The surface this binder covers is rich in methionine: greasy, flexible side chains spread over several helices and a loop, with histidines and acidic residues among them. It belongs to a DUF305 domain-containing protein from Pelagibacterium.

Target sequence: MKTFKTLGLAILFASTASIAMAQGMDHSNMDGMSMDGMSMDADANESSDLPEICLENSDHMAGMSMDMDMGAMMEGMSEGHQAMMADMGAMHNDMMAAMMAEDFDVAFICGMIPHHQGALAMANAALEYAEDEWVKEIAQEIVDAQEREISEMLEWLEAR

Starting minibinder, 70 residues forming two helices: SEEKKKRLLKELDEKSAQFEQFFDEYEEYLKKKNDPNSPKFKKAIDFMYWNRESVRGYFEMMRGIVENNQ

All structures and binding changes here are computed predictions, not laboratory observations. Each candidate makes swaps in the parent sequence, meaning the best binder so far.

Do Tyr26→His and Tyr58→Phe hurt binding? Yes, predicted binding weakens. In helix 1, His26 keeps tyrosine's contacts with target Met99 and Met100. In helix 2, Phe58 sheds a hydroxyl and trades target Gly89 for Met70. Packing lost elsewhere, including binder Val55 against target Met96, may contribute.

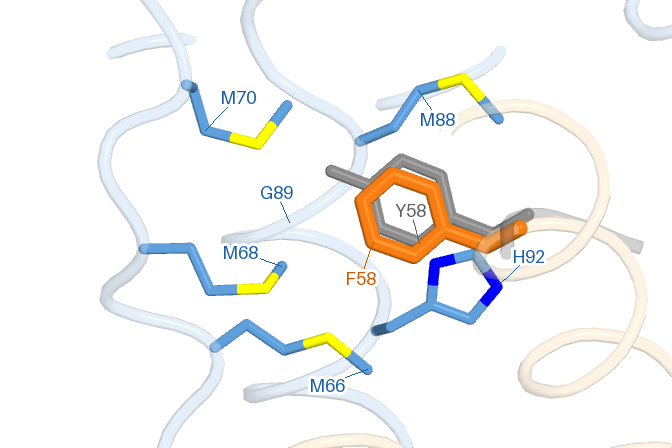
Tyr58→Phe beside target Met66, Met70 and His92, with the old side chain gray, the new one orange and target residues blue. In every panel, a dashed line is a polar contact in that particular model; only those that persist from model to model count as bonds in the text.

How do Arg7→Leu and Trp50→Phe rate? Harmful to binding, the model predicts. Position 7 has little contact either way. Trp50, however, lies against target Met95, Met112 and His115, whereas phenylalanine only grazes Met95. The smaller ring probably cannot span this patch.

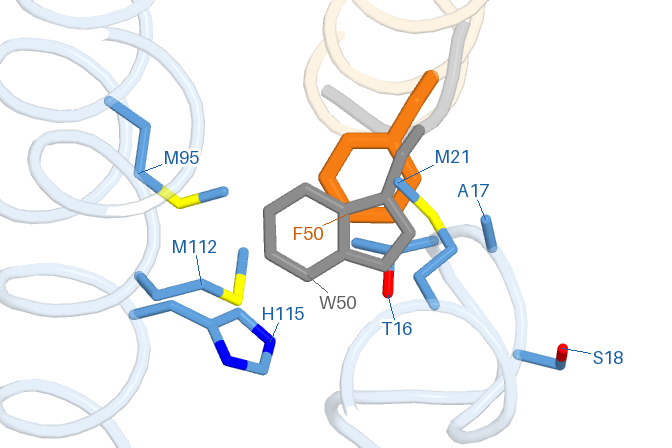
Trp50→Phe with target Met95, Met112 and His115.

Do Lys4→Arg and Glu11→Tyr tighten or loosen the modelled complex? They loosen it greatly. Arg4 preserves the salt bridge to target Glu75, and Tyr11 still meets target Met68 and Met73. But glutamate's hydrogen bond to the target's Asp69 backbone disappears and the binder shifts, suggesting that this end of helix 1 accommodates the bulkier pair poorly.

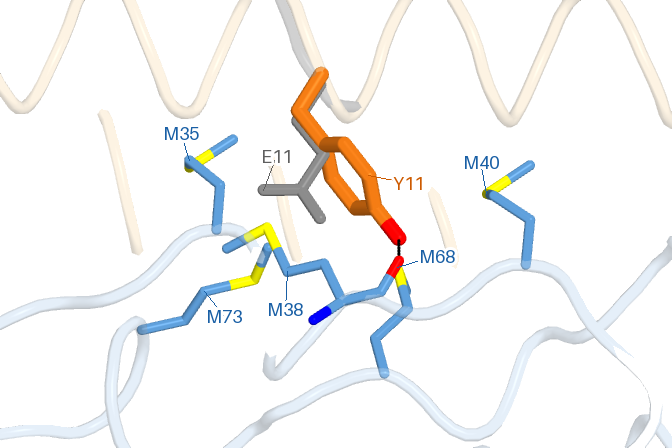
Glu11→Tyr with target Met68 and Met73.

What do Tyr29→Arg and Ala44→His do to the interaction? They are predicted to tighten it, and both enter the parent sequence. Arg29 rests on target His60, as tyrosine does. Ala44 hardly reaches target Phe104, while histidine sits against that ring and hydrogen-bonds to the target's Glu102 backbone. This added reach plausibly explains the gain, though neither swap is tested alone.

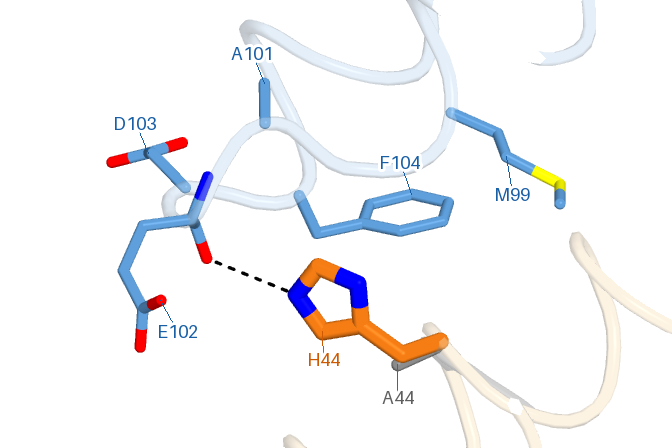
Ala44→His with target Glu102 and Phe104.

What is the binding outcome of Tyr58→Met and Ile65→Phe? A predicted reduction. Met58 lacks the ring's contacts with target Met68 and Gly89, and Phe65 keeps target Met77 but releases Met85. Binder Lys15 also loses its hydrogen bonds to the target loop. A flat ring at 58 may fill the space between methionines better than a flexible chain.

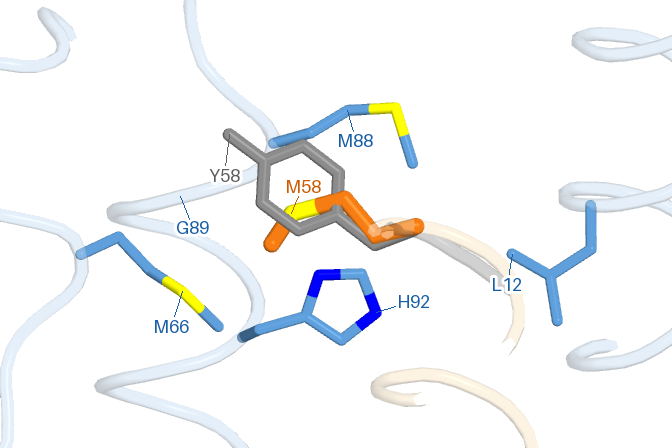
Tyr58→Met with target Met66, Met88 and His92.

Do Lys4→Glu, Leu8→Thr and Arg29→Ala hurt binding? Yes, severely, in the prediction. The charge reversal removes the salt bridge to target Glu75, threonine gives up leucine's firm packing against target Ala72 and Met73, and alanine falls short of target His60. The binder also shifts, and any of these losses could contribute.

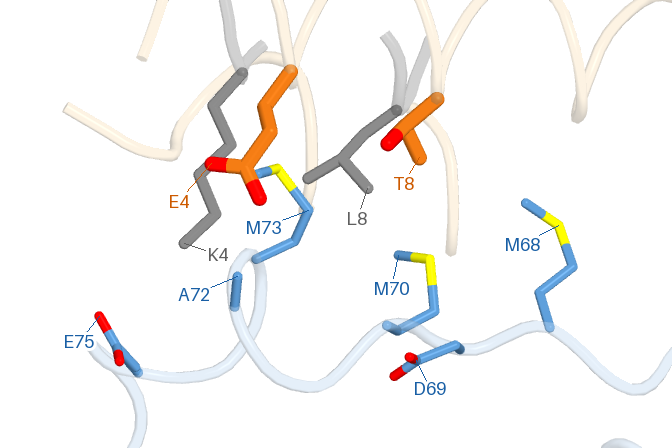
Leu8→Thr and Lys4→Glu with target Ala72, Met73 and Glu75.

How do Phe19→Tyr, His44→Tyr and Trp50→Gln rate? Very harmful to predicted binding. Tyr19 adds hydrogen bonds to target Ser65, Met66 and Asn93, and Tyr44 adds one to the target's Phe104 backbone. Gln50, though, abandons target Met95, Met112 and His115 for Phe13. Losing tryptophan's broad packing may outweigh the new polar contacts.

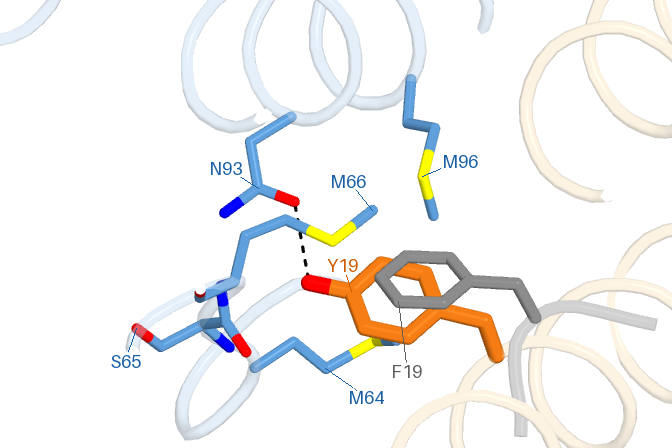
Phe19→Tyr with target Ser65, Met66 and Asn93.

Do Phe19→Trp and Trp50→Met tighten or loosen the computed complex? They loosen it sharply. Trp19 gains target Met61 and a backbone hydrogen bond to target Ser65, but Met50 finds no lasting partner, and binder Phe47 loses target Met112. Hydrophobic character alone seems insufficient at 50, although the extra bulk at 19 could also cost something.

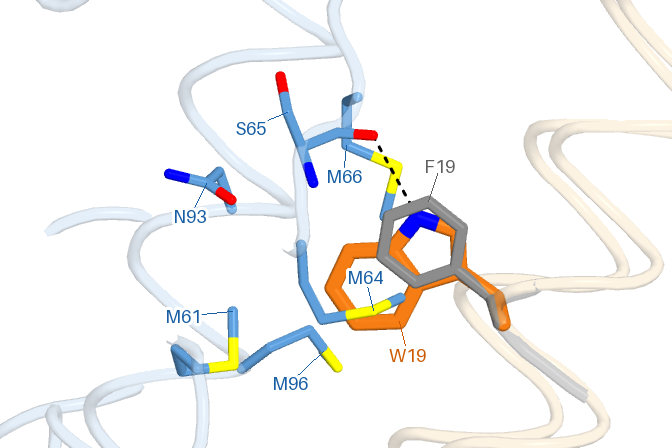
Phe19→Trp with target Met61, Ser65 and Met96.

What do Asn34→Ser, Ser54→His and Gln70→Phe do to the interaction? They loosen it in the model. Position 34 stays off the interface. His54 leans on target His92 and Met95, keeping a backbone hydrogen bond to His92 but losing serine's side-chain one. Phe70 forfeits a hydrogen bond to the target's Ala72 backbone. The binder shifts, and the new packing apparently fails to repay the lost bonds.

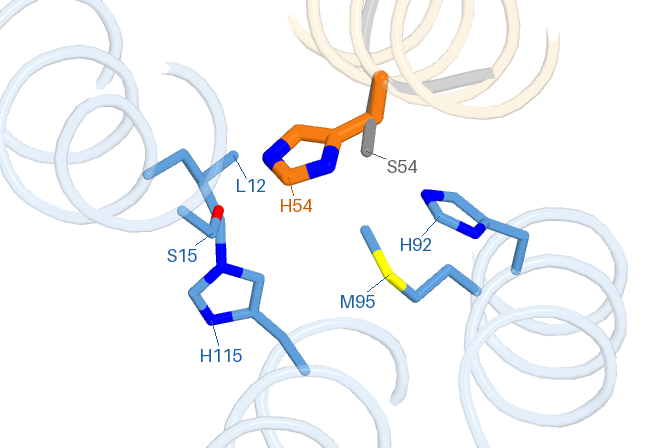
Ser54→His with target His92 and Met95.

What is the binding outcome of Met62→Arg and Ile65→Val? A large predicted reduction. Arg62 retains target Met70 but loses Met73, while the shorter Val65 moves from target Met77 and Met85 to Met70 and Met73. The binder repositions, and its Lys4 loses the salt bridge to target Glu75. A charge among these methionines is probably unwelcome.

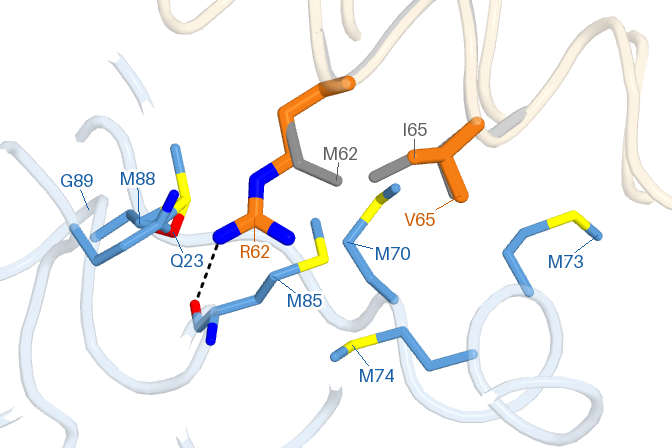
Met62→Arg and Ile65→Val with target Met70, Met73 and Met85.

Do Lys43→Val, Ser54→Met and Tyr58→Lys hurt binding? Yes, predicted binding falls steeply. The model cannot place this candidate reliably, so its contacts are unknown. In the parent sequence, Lys43 touches target Phe104, Ser54 hydrogen-bonds to target His92, and Tyr58 nestles among methionines. Replacing that ring with a charge is one plausible cause.

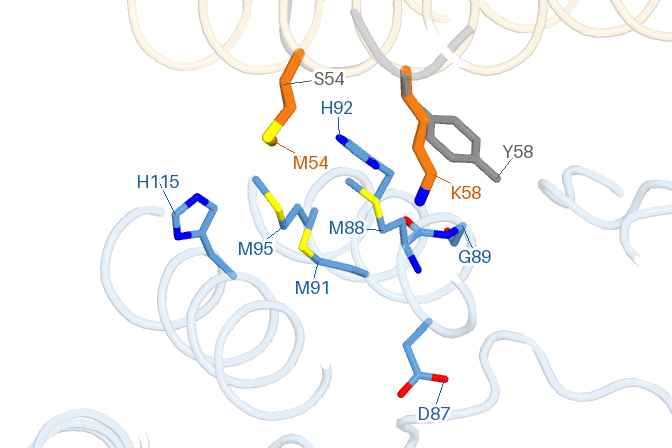
Tyr58→Lys and Ser54→Met, overlaid on the parent's pose, with target Met88 and His92.

How do Leu8→Phe and Lys15→Arg rate? Strongly harmful to modelled binding. Phe8 reaches target Met68 and Met70 but leaves Ala72. Arg15 keeps the hydrogen bond to the target backbone at Ser65 but loses the one at Asp67. Binder Lys4 also loses its salt bridge, so the larger side chains may disturb the fit of helix 1.

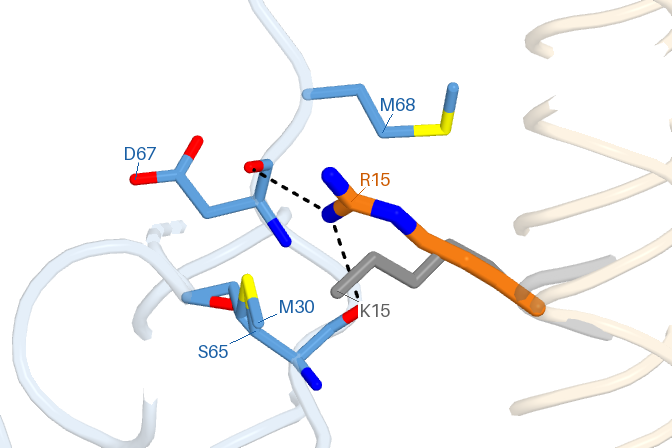
Lys15→Arg with target Ser65, Asp67 and Met68.

Do Met62→Phe, Ile65→Arg and Gln70→Phe tighten or loosen the modelled complex? They loosen it. Phe62 adds target Met74 and Met85, Arg65 exchanges target Met85 for backbone hydrogen bonds to Met73 and Glu75, and Phe70 trades a bond to target Ala72 for contact with Glu75. These contacts do not readily explain the decline; binder Lys40 and His44 losing their bonds to target Glu102 might.

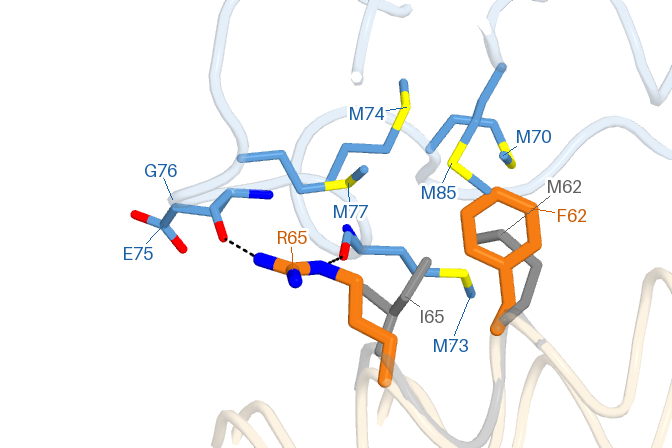
Ile65→Arg and Met62→Phe with target Met73, Met74, Glu75 and Met85.

What do Asn51→Val, Tyr58→Phe and Phe59→Leu do to the interaction? They tighten it in the prediction, and all join the parent sequence. Asn51 touches only target Met99, whereas valine also meets Met95 and Met96, a nonpolar match for a greasy patch. Phe58 adds target Met70, and Leu59 keeps target Met68 while releasing Met66. Phe58 also appears in the unsuccessful pairing with His26, so the credit belongs to the combination.

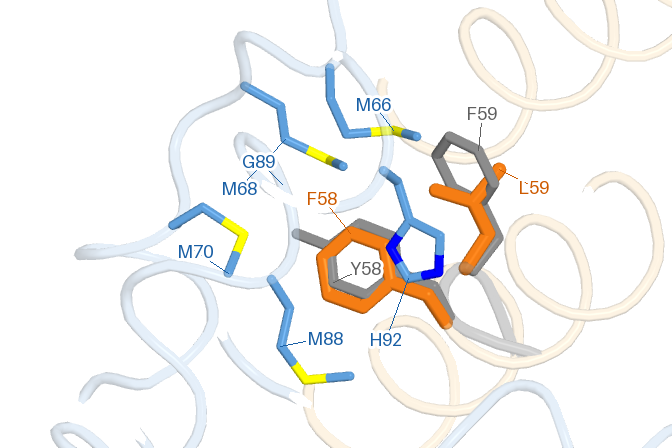
Tyr58→Phe and Phe59→Leu with target Met66, Met68 and Met70.

What is the binding outcome of Phe19→Ala and Val66→Leu? A predicted improvement, and both are carried forward. Phe19 covers target Met64, Ser65, Met66 and Met96, while alanine merely brushes Met64. Leu66 touches target Met73, as valine does, and binder Leu59 picks up target Met66. The contacts offer no clear explanation, though a smaller residue at 19 might give the target loop room to settle.

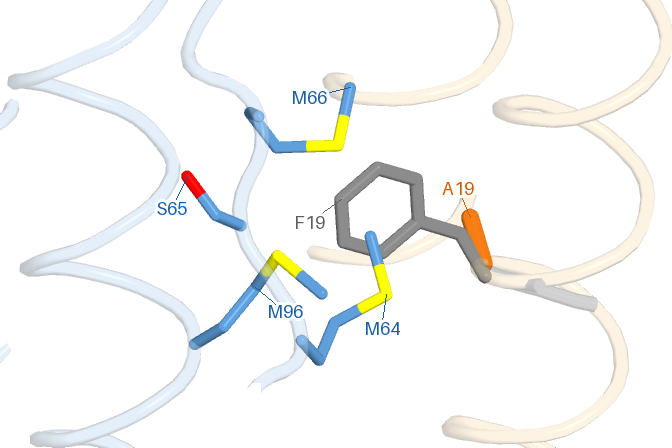
Phe19→Ala with target Met64, Ser65, Met66 and Met96.

Do Met48→Trp and Leu66→Met hurt binding? Yes, computed binding is far weaker. Each position keeps its target partner, Met99 and Met73 respectively. Elsewhere, binder Phe23 loses target Met99, and binder Lys40 and His44 lose their bonds to target Glu102. The bulky tryptophan may be displacing its neighbors.

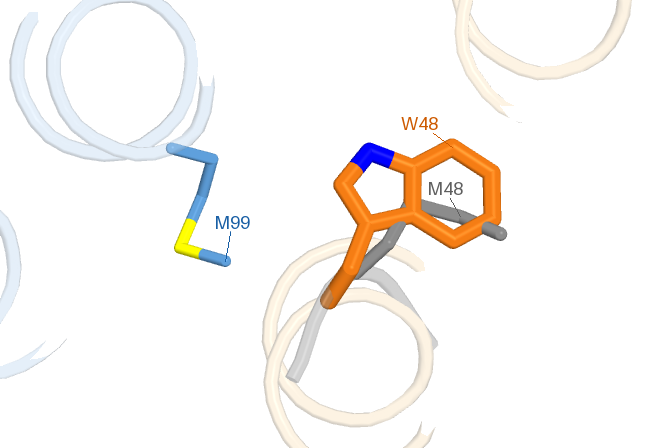
Met48→Trp with target Met99.

How do Lys4→Asp and Val55→Ser rate? Very harmful to binding, by prediction. No dependable arrangement emerges, leaving only the old contacts as clues. Aspartate could repel target Glu75, which lysine attracts, and serine would offer little of valine's nonpolar surface to target Met66, His92 and Met96.

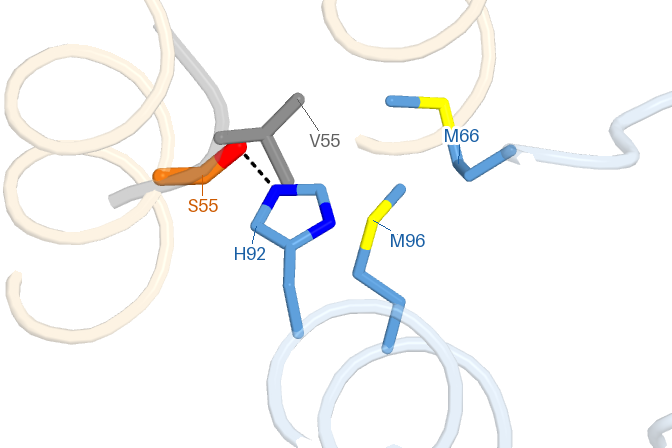
Val55→Ser with target Met66, His92 and Met96.

The best design overall combines Phe19→Ala, Tyr29→Arg, Ala44→His, Asn51→Val, Tyr58→Phe, Phe59→Leu and Val66→Leu. Its interface is confidently modelled, and its predicted binding is far better than the starting design's.

Final sequence: SEEKKKRLLKELDEKSAQAEQFFDEYEERLKKKNDPNSPKFKKHIDFMYWVRESVRGFLEMMRGILENNQ

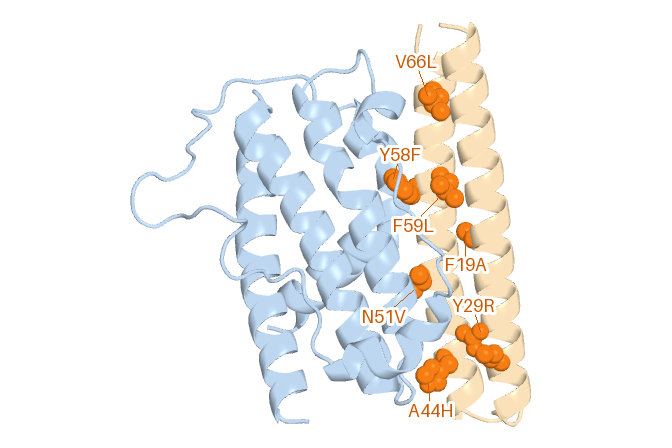
The whole final complex, with the target pale blue, the binder pale orange and side chains that differ from the start as orange spheres.

The predictions favor a binder that meets the target's methionines with a fitted nonpolar face, though grouped swaps make each preference an inference. Binder Leu8, Leu12, Phe22, Phe23 and Tyr26 supply that face in helix 1. In helix 2, it rests on rings at Phe47, Trp50 and Phe58, compact valines at 51 and 55, and nonaromatic hydrophobic residues at 48, 59, 62, 65 and 66. Alanine suffices at 19.

They also favor well-placed polar links: binder Lys4 to target Glu75, binder Lys15 to the target loop's backbone, binder Ser54 to target His92, and binder Lys40 and His44 to target Glu102. In the binder, they argue against replacing Trp50, putting an acid at 4, introducing charged or polar residues at 55, 58 or 62, and adding bulk at 8, 11 or 48.